User: The target is a DUF892 family protein: MPGDAMFQRDYIERLIEECARVLSRALELRRGRQLEPALNQVRQAEEELIGPLRRVLERLEPSSAVEVAGAAQLDRVRMYAALLGEEGLIYHAMQNSASAFLCCRRSLELYAALSLARVQLDQAELEQIHVLMGSLDLSELDERYAQELRRLTTGGRGGSR

The starting binder is a nanobody, numbered sequentially like the target: QVQLVESGGGLVQAGGSLRLSCAASGAGSNMAFVTWFRQAPGKEREFVAAVFSDDGSTTYLPSVKGRFTISRDNAKNTVYLQMSSLKPEDTAVYYCGGITEEEYRRRRNKFYWGQGTQVTVSS

Predicted complex (target, then binder):
């Protein structure tokens, strides 16, 4: 039945949309310095989005994580990268440097791997990448990912190329 | 070289049971974790279950939780997926995969895949 494939896709799309609303709210809470509520919402959204797959994806090399997720799951990985990035920024604001580093690094690694897999990142994602790159030293990443992140953030309208 | 080989697939009636095996072999084939995925025709590869060697924990796709059990036999270097109360929607090629303990410790995270085993559940 066509409905089975359509139903599965509709569920994932709704889940991603819900996570996007949570991400926006968490950003507002962080800017308003309500850090514990922001963190709780982001972590809950991550669990709902990725759940049982999270532990597998955390253990995979970033390019393998994108490969394992597959084409129809790439938007799920994009949303997960965004949530991890926000989690890292929340931990940074909480002065939890260890957790902030781990979350920010993983977010950047996933974004780089997505870009290397030819996923077109949108403006909001590129803006988040720029912020996250300011919170750690790119030498902490495998050079192929660091190089891709530099490429993504040095292009611009009429810039010096 | 590390190899993963699945077995145990077949044709079964709805409500029936099957046990899949994922045997790891080769030098350095101790797995840090083993994961089962499945792929039905025309659908995306879907996570099913994982078992982790560091703490013995397991995790499951919600739709199979309570029906499927993943387990590990360290002496045989083999992971099992016991599938019960099978439904037609469980019909798929089942793949095992994972990373070795050596790859995990070295942060290389090379993911190894088996070739897959077909499971067909008739209504």
């Amino acid at each position: 039945m066509p409905g089975d494939a359509m139903f599965q896709r509709d569920y994932i799309e709704r889940l991603i949309e819900e996570c996007a609303r949570v991400l926006s709210r968490a950003l507002e809470l962080r800017r308003g310095r309500q850090l514990e509520p922001a963190l709780n919402q982001v972590r809950q959204a991550e669990e709902e989005l990725i759940g049982p797959l999270r532990r597998v994806l955390e253990r995979l090399e970033p390019s393998s994580a994108v490969e394992v997720a597959g084409a129809a799951q790439l938007d799920r990985v994009r949303m997960y990268a965004a949530l991890l990035g926000e989690e890292g920024l929340i931990y940074h604001a909480m002065q939890n440097s260890a957790s902030a580093f781990l979350c920010c690094r993983r977010s950047l690694e996933l974004y780089a791997a997505l870009s290397l897999a030819r996923v077109q990142l949108d403006q909001a994602e590129l803006e988040q990448i720029h912020v996250l790159m300011g919170s750690l030293d790119l030498s902490e990443l495998d050079e192929r990912y660091a190089q891709e992140l530099r490429r993504l953030t040095t292009g611009g309208r009429g810039g010096s190329r | 070289q590390v190899q993963l080989v699945e077995s145990g697939g077949g044709l079964v009636q709805a409500g029936g049971s099957l046990r899949l095996s994922c045997a790891a072999s080769g030098a350095g084939s101790n797995m840090a974790f083993v994961t089962w995925f499945r792929q039905a025709p025309g659908k995306e590869r879907e996570f099913v279950a994982a078992v982790f060697s560091d703490d013995g924990s397991t995790t499951y796709l919600p739709s199979v939780k309570g029906r499927f059990t993943i387990s590990r036999d360290n002496a045989k270097n083999t992971v099992y997926l016991q599938m019960s109360s099978l439904k037609p929607e469980d019909t798929a090629v089942y793949y095992c995969g994972g990373i070795t303990e050596e790859e995990y410790r070295r942060r290389r995270n090379k993911f190894y895949w088996g070739q897959g085993t077909q499971v067909t559940v008739s209504s």

Where do they meet?

Advisor: Mainly along the target's helical stretch from Pro52 to Arg59, the loop at Leu60 and Glu61, and the next helix around Val68. The binder brings its CDR loops and framework aromatics such as Phe37 and Phe47. Every structure and binding outcome here is computed, not measured.

User: Does binding survive the binder replacements Ala50Asn, Phe52Tyr, Arg107Tyr and Phe111Trp intact?

Advisor: No, it is predicted to weaken sharply, with no reliable pose. Originally, CDR2's Phe52 rests on target Arg55, Val56 and Arg59, and CDR3's Phe111 on target Leu60 and Val68. Enlarging them may crowd the interface, but no single replacement can be blamed.

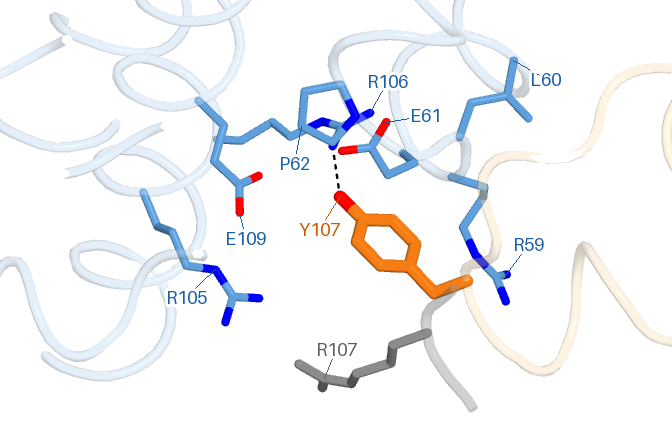
Arg107Tyr near target Glu61, Arg105 and Glu109, with the old side chain gray, the new one orange and target residues blue. These views use one predicted model apiece and draw its polar contacts as dashes; the discussion ignores those that don't recur across predictions.

User: State how Val34Thr with Ile99Val alters the interaction.

Advisor: The predicted interaction is enhanced, and this mutant becomes the current lead. Position 34 in CDR1 has no steady target contact either way. In CDR3, Ile99 grazes target Arg59 and Leu60, and Val99 only Leu60. These contacts don't explain the gain.

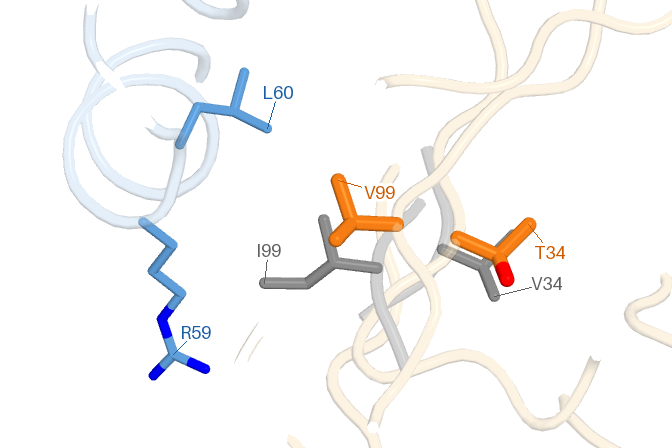
Ile99Val and Val34Thr, with target Arg59 and Leu60.

User: Say what Phe52Asn with Asn109Val does to the interaction.

Advisor: It loosens in the model. Asn52 merely brushes target Arg55, giving up the ring's broad packing. In CDR3, Val109 makes backbone hydrogen bonds to target Arg59 and Glu61 but lacks Asn109's bond to Ser64. The pose shifts, and binder Asp54 loses its salt bridge to target Arg59.

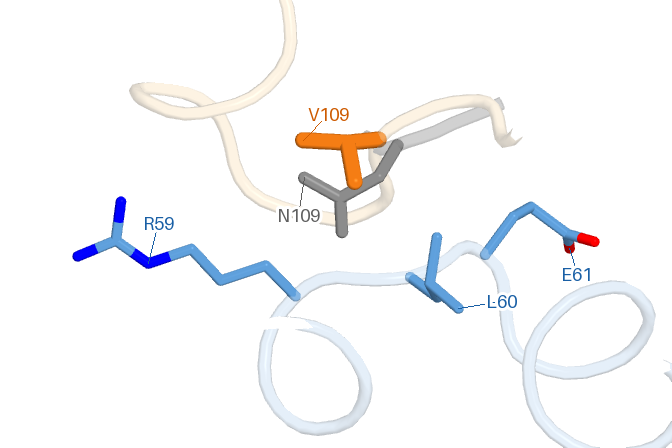
Asn109Val beside target Arg59, Leu60 and Glu61, with the old binder laid onto the new pose.

User: I'm tempted to drop Phe33Asp from the panel. Would that mean missing a better binder?

Advisor: No, it is predicted to bind about the same, so the current lead stays. CDR1's Phe33 lies against target Arg59 and Leu60, while Asp33 makes no lasting contact. That packing appears dispensable in this mutant.

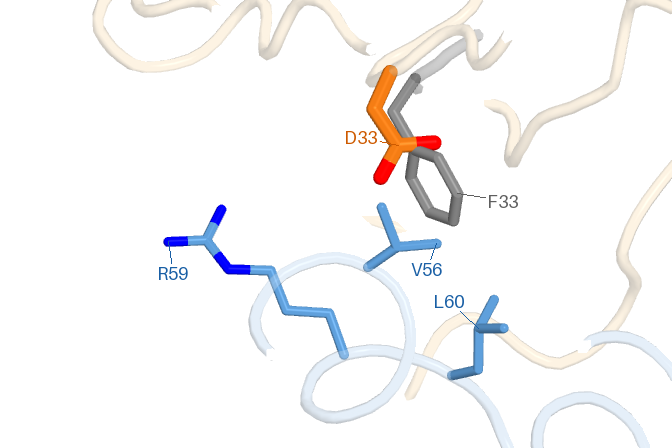
Phe33Asp, with target Val56, Arg59 and Leu60.

User: Is Asp54Val with Arg107Tyr harmful or helpful?

Advisor: Very harmful, by prediction. Val54 in CDR2 cannot keep the salt bridge to target Arg59. Tyr107 in CDR3 removes a positive charge near target Arg105 but makes only glancing contacts. The lost bridge is a plausible cause, though it isn't tested alone.

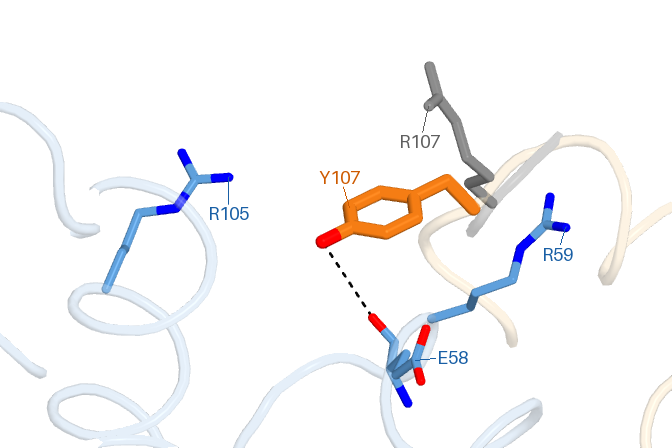
Arg107Tyr near target Glu58, Arg59 and Arg105, with the old binder laid onto the new pose.

User: Does binding survive Arg108Lys intact?

Advisor: Yes, predicted binding is about the same, and the current lead stays. Arg108 in CDR3 only skims target Glu61, and lysine keeps the charge without a steady contact, so little seems at stake.

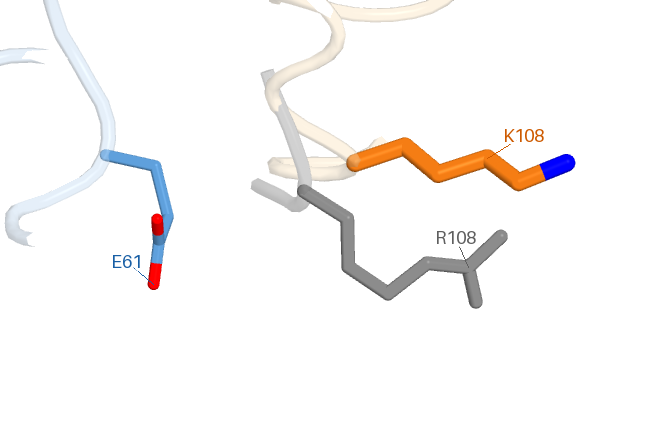
Arg108Lys, with target Glu61.

User: State how Thr35Glu with Arg107Pro alters the interaction.

Advisor: The predicted interaction is greatly diminished, with no dependable pose. CDR1's Thr35 lightly touches target Val56, so glutamate may bring a charge into nonpolar surroundings. Proline could also distort CDR3.

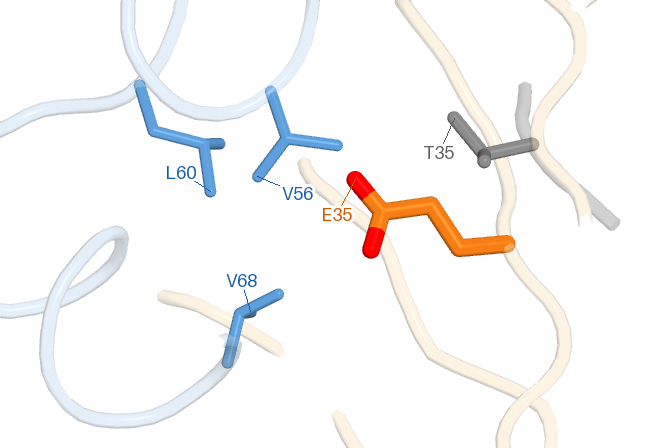
Thr35Glu, with target Val56, Leu60 and Val68.

User: Say what Asn109His with Phe111Asp does to the interaction.

Advisor: Nothing notable; the predicted interaction holds, though the pose shifts. Phe111's packing on target Leu60 and Val68 gives way to hydrogen bonds from Asp111 to target Ser64 and the Glu61 backbone. His109 reaches target Pro62 and hydrogen-bonds to target Glu109. These polar contacts may offset the lost packing, but the current lead stays.

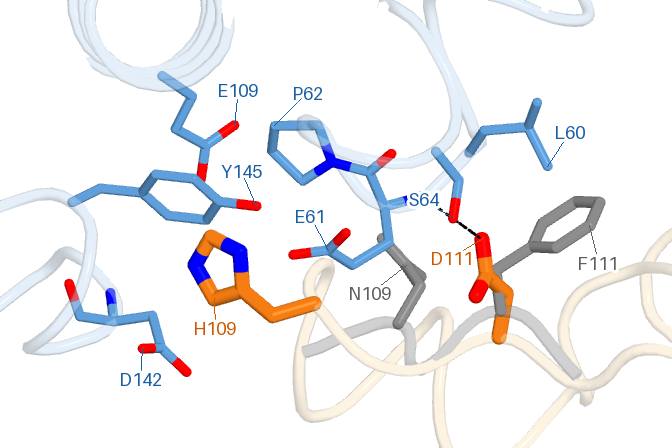
Asn109His and Phe111Asp near target Glu61, Ser64 and Glu109, with the old binder laid onto the new pose.

User: Would dropping the mutant with Thr35Arg, Phe52Ala, Tyr104Met and Phe111Val mean missing a better binder?

Advisor: No, drop it; predicted binding declines steeply, and no convincing pose forms. It removes the rings at binder positions 52 and 111, along with CDR3's Tyr104, which leans on target Arg59. It also puts a long, charged side chain near target Val56. Any of these could contribute.

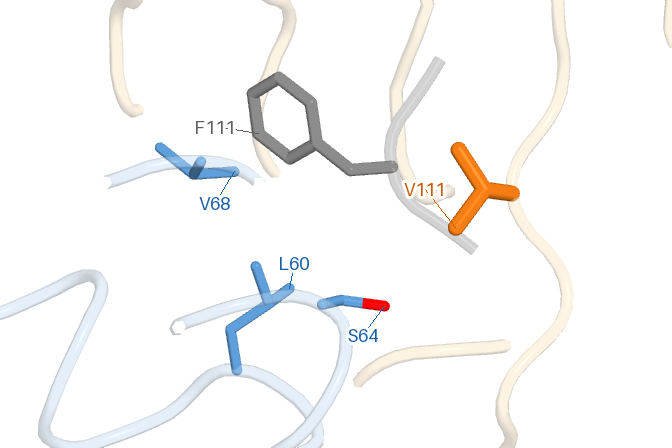
Phe111Val, with target Leu60, Ser64 and Val68.

User: Is combining Phe33Pro, Asp54Trp, Tyr104Gln and Arg108Thr harmful or helpful?

Advisor: Very harmful in the model, which finds no trustworthy pose. Binder Phe33, Asp54 and Tyr104 all contact target Arg59, so replacing them together probably dismantles the hold on that arginine.

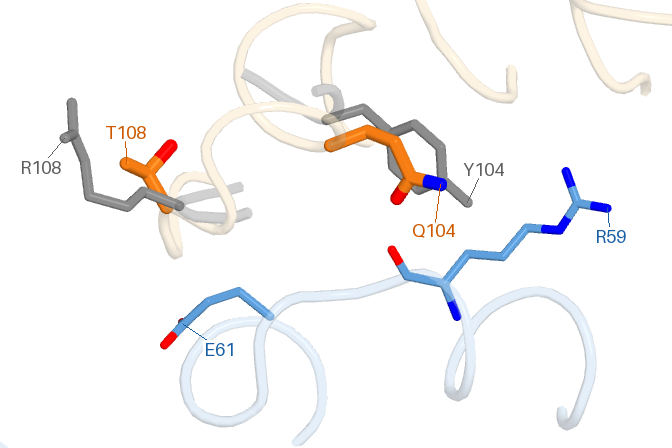
Tyr104Gln and Arg108Thr near target Arg59 and Glu61, with the mutant laid onto the earlier design's pose.

User: Does binding survive Thr35Gly, Asp55Glu, Arg108Pro and Phe111Lys intact?

Advisor: No, it is expected to weaken greatly, and the pose becomes uncertain. In the current lead, CDR2's Asp55 pairs with target Arg55, and glutamate keeps that charge but lengthens it. Lys111 puts a charge where a ring meets target Leu60 and Val68, while glycine and proline may disturb the backbone. Their effects can't be separated.

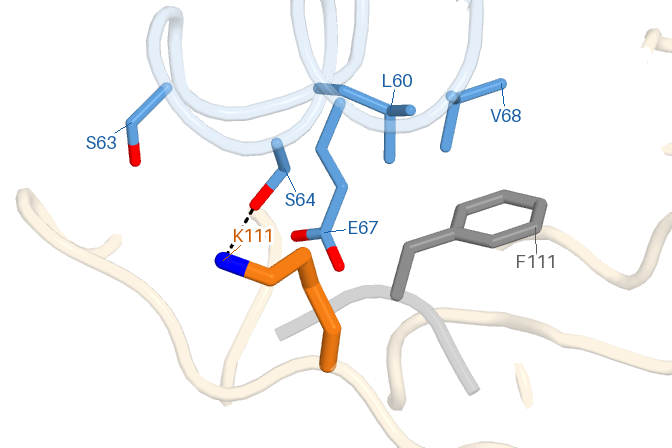
Phe111Lys, with target Leu60, Ser64, Glu67 and Val68.

User: State how Phe33Ala alters the interaction.

Advisor: The predicted interaction is diminished. Alanine loses the packing on target Arg59 and Leu60, but so does aspartate, at no evident cost. Aspartate's charge might compensate near the arginine, though no steady contact shows this.

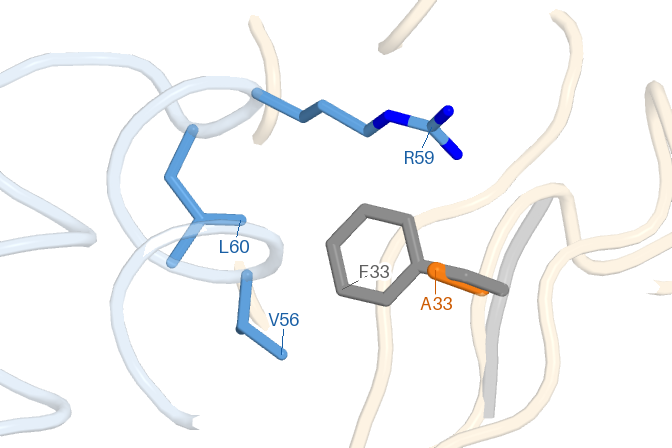
Phe33Ala, with target Val56, Arg59 and Leu60.

User: Say what Phe52Ala with Thr59Leu does to the interaction.

Advisor: It loosens drastically in the prediction, leaving no credible pose. CDR2's Thr59 only grazes target Pro52, whereas binder Phe52 spans target Arg55, Val56 and Arg59. The missing ring is the likelier cause, although leucine may contribute.

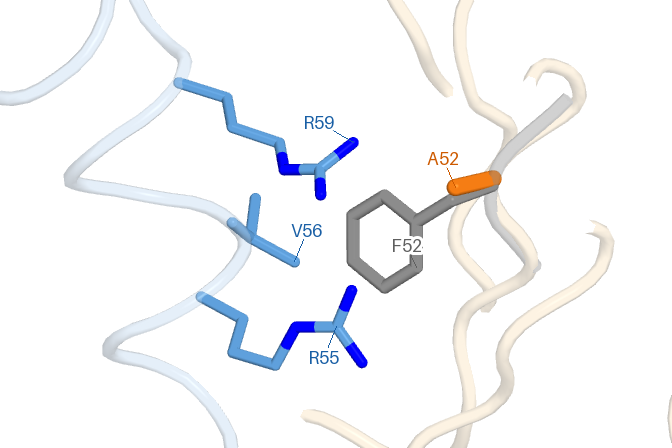
Phe52Ala near target Arg55, Val56 and Arg59, with the mutant laid onto the earlier design's pose.

User: If I drop Phe52Glu, do I miss a better binder?

Advisor: No, predicted binding declines. Glu52 gains a salt bridge to target Arg59 but gives up the ring's packing. This lone replacement suggests that covering target Val56 and the flanking arginines is worth more than another charge pair.

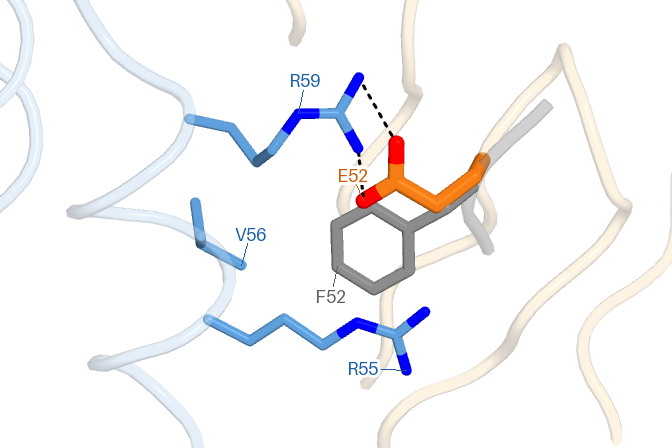
Phe52Glu, with target Arg55, Val56 and Arg59.

User: Is Thr35Tyr harmful or helpful?

Advisor: Very harmful, by prediction, with no reliable pose. Threonine makes only light contact with target Val56, but there may be no room for a ring. Every mutant so far that changes position 35 fares badly, though only this one isolates it.

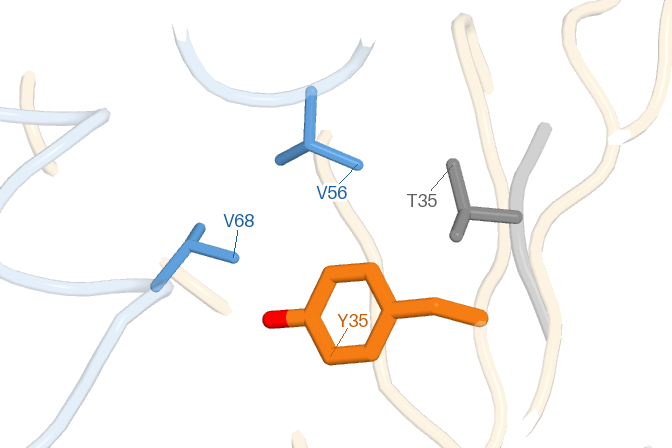
Thr35Tyr, with target Val56 and Val68.

User: Does binding survive Phe111Tyr intact?

Advisor: Yes, and it is predicted to improve, making this the current lead. Tyrosine keeps the packing on target Leu60 and Val68. Binder Arg108 gains a salt bridge to target Asp142, and binder Asn109 a hydrogen bond to the target's Arg59 backbone. The hydroxyl has no identified partner, so it may help by subtly repositioning CDR3.

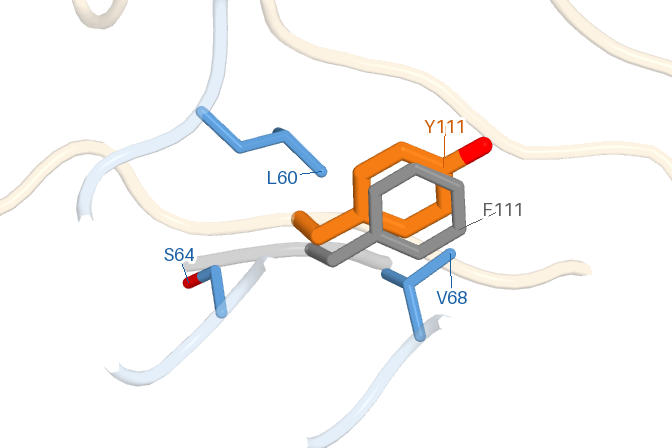
Phe111Tyr, with target Leu60, Ser64 and Val68.

User: State how Asn30Gly, Phe33Ile, Arg106Ser and Asn109Gln together alter the interaction.

Advisor: The predicted interaction is enhanced, and this becomes the current lead. Gly30 stays clear of the target, Ile33 keeps contact with target Arg59 but not Leu60, and Ser106 brushes target Glu61. Gln109 hydrogen-bonds to target Ser64 and the Glu61 backbone, losing the bond to Arg59. Binder Arg108's bridge disappears, but binder Asp55 now pairs with target Arg59, and binder Thr58 and Thr59 engage target Arg55. The added CDR2 contacts may explain the gain, which can't be assigned to one replacement.

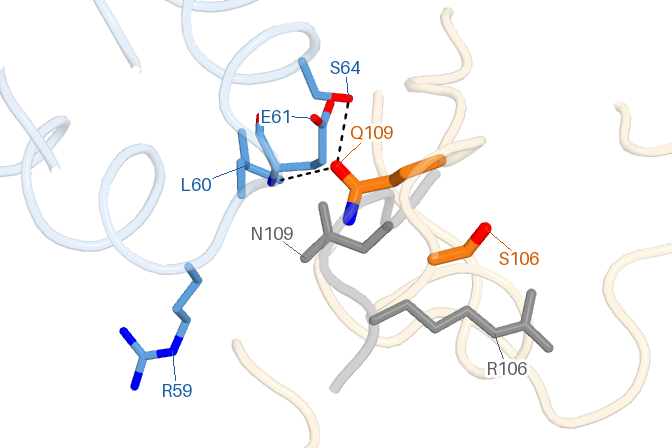
Asn109Gln and Arg106Ser, with target Arg59, Leu60, Glu61 and Ser64.

User: Say what Tyr111Arg does to the interaction.

Advisor: It loosens severely in the model, and no dependable pose remains. A flexible, positive side chain is probably a poor substitute for a ring against target Leu60 and Val68.

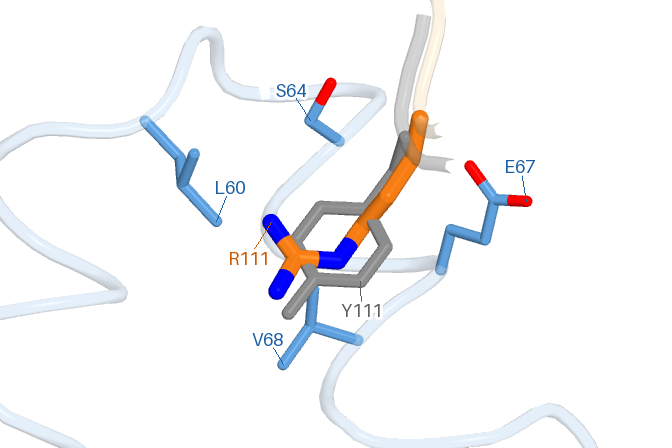
Tyr111Arg, with target Leu60, Ser64, Glu67 and Val68.

User: Which design is best overall?

Advisor: The one carrying Asn30Gly, Phe33Ile, Val34Thr, Ile99Val, Arg106Ser, Asn109Gln and Phe111Tyr. It is predicted to bind far better than the start, with a confidently modelled interface.

Its sequence is: QVQLVESGGGLVQAGGSLRLSCAASGAGSGMAITTWFRQAPGKEREFVAAVFSDDGSTTYLPSVKGRFTISRDNAKNTVYLQMSSLKPEDTAVYYCGGVTEEEYRSRRQKYYWGQGTQVTVSS

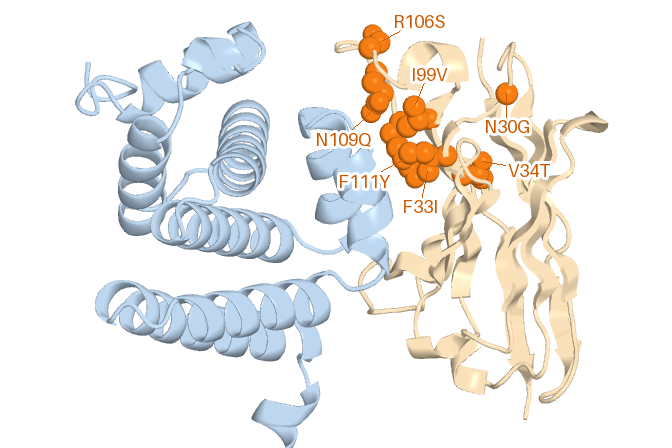
The whole final complex, with the target pale blue, the binder pale orange and side chains that differ from the start as orange spheres.

User: What does this target want from a binder?

Advisor: The predictions favor a phenylalanine at binder position 52, lying across target Arg55, Val56 and Arg59. Around target Arg59, they favor the acidic binder residues Asp54 and Asp55, with packing from Ile33 and Tyr104. Target Leu60 and Val68 are best served by tyrosine at binder position 111, and target Glu61 and Ser64 suit a hydrogen-bonding residue such as Gln109. The framework's Phe37 and Phe47 cover the remaining nonpolar surface at target Val68, Pro52 and Leu53.

On the binder, they argue against bulk at 35, alanine at 33, small or polar replacements at 52, and positive charge at 111. Removing Asp54's charge also looks risky, though that evidence comes only from combined replacements.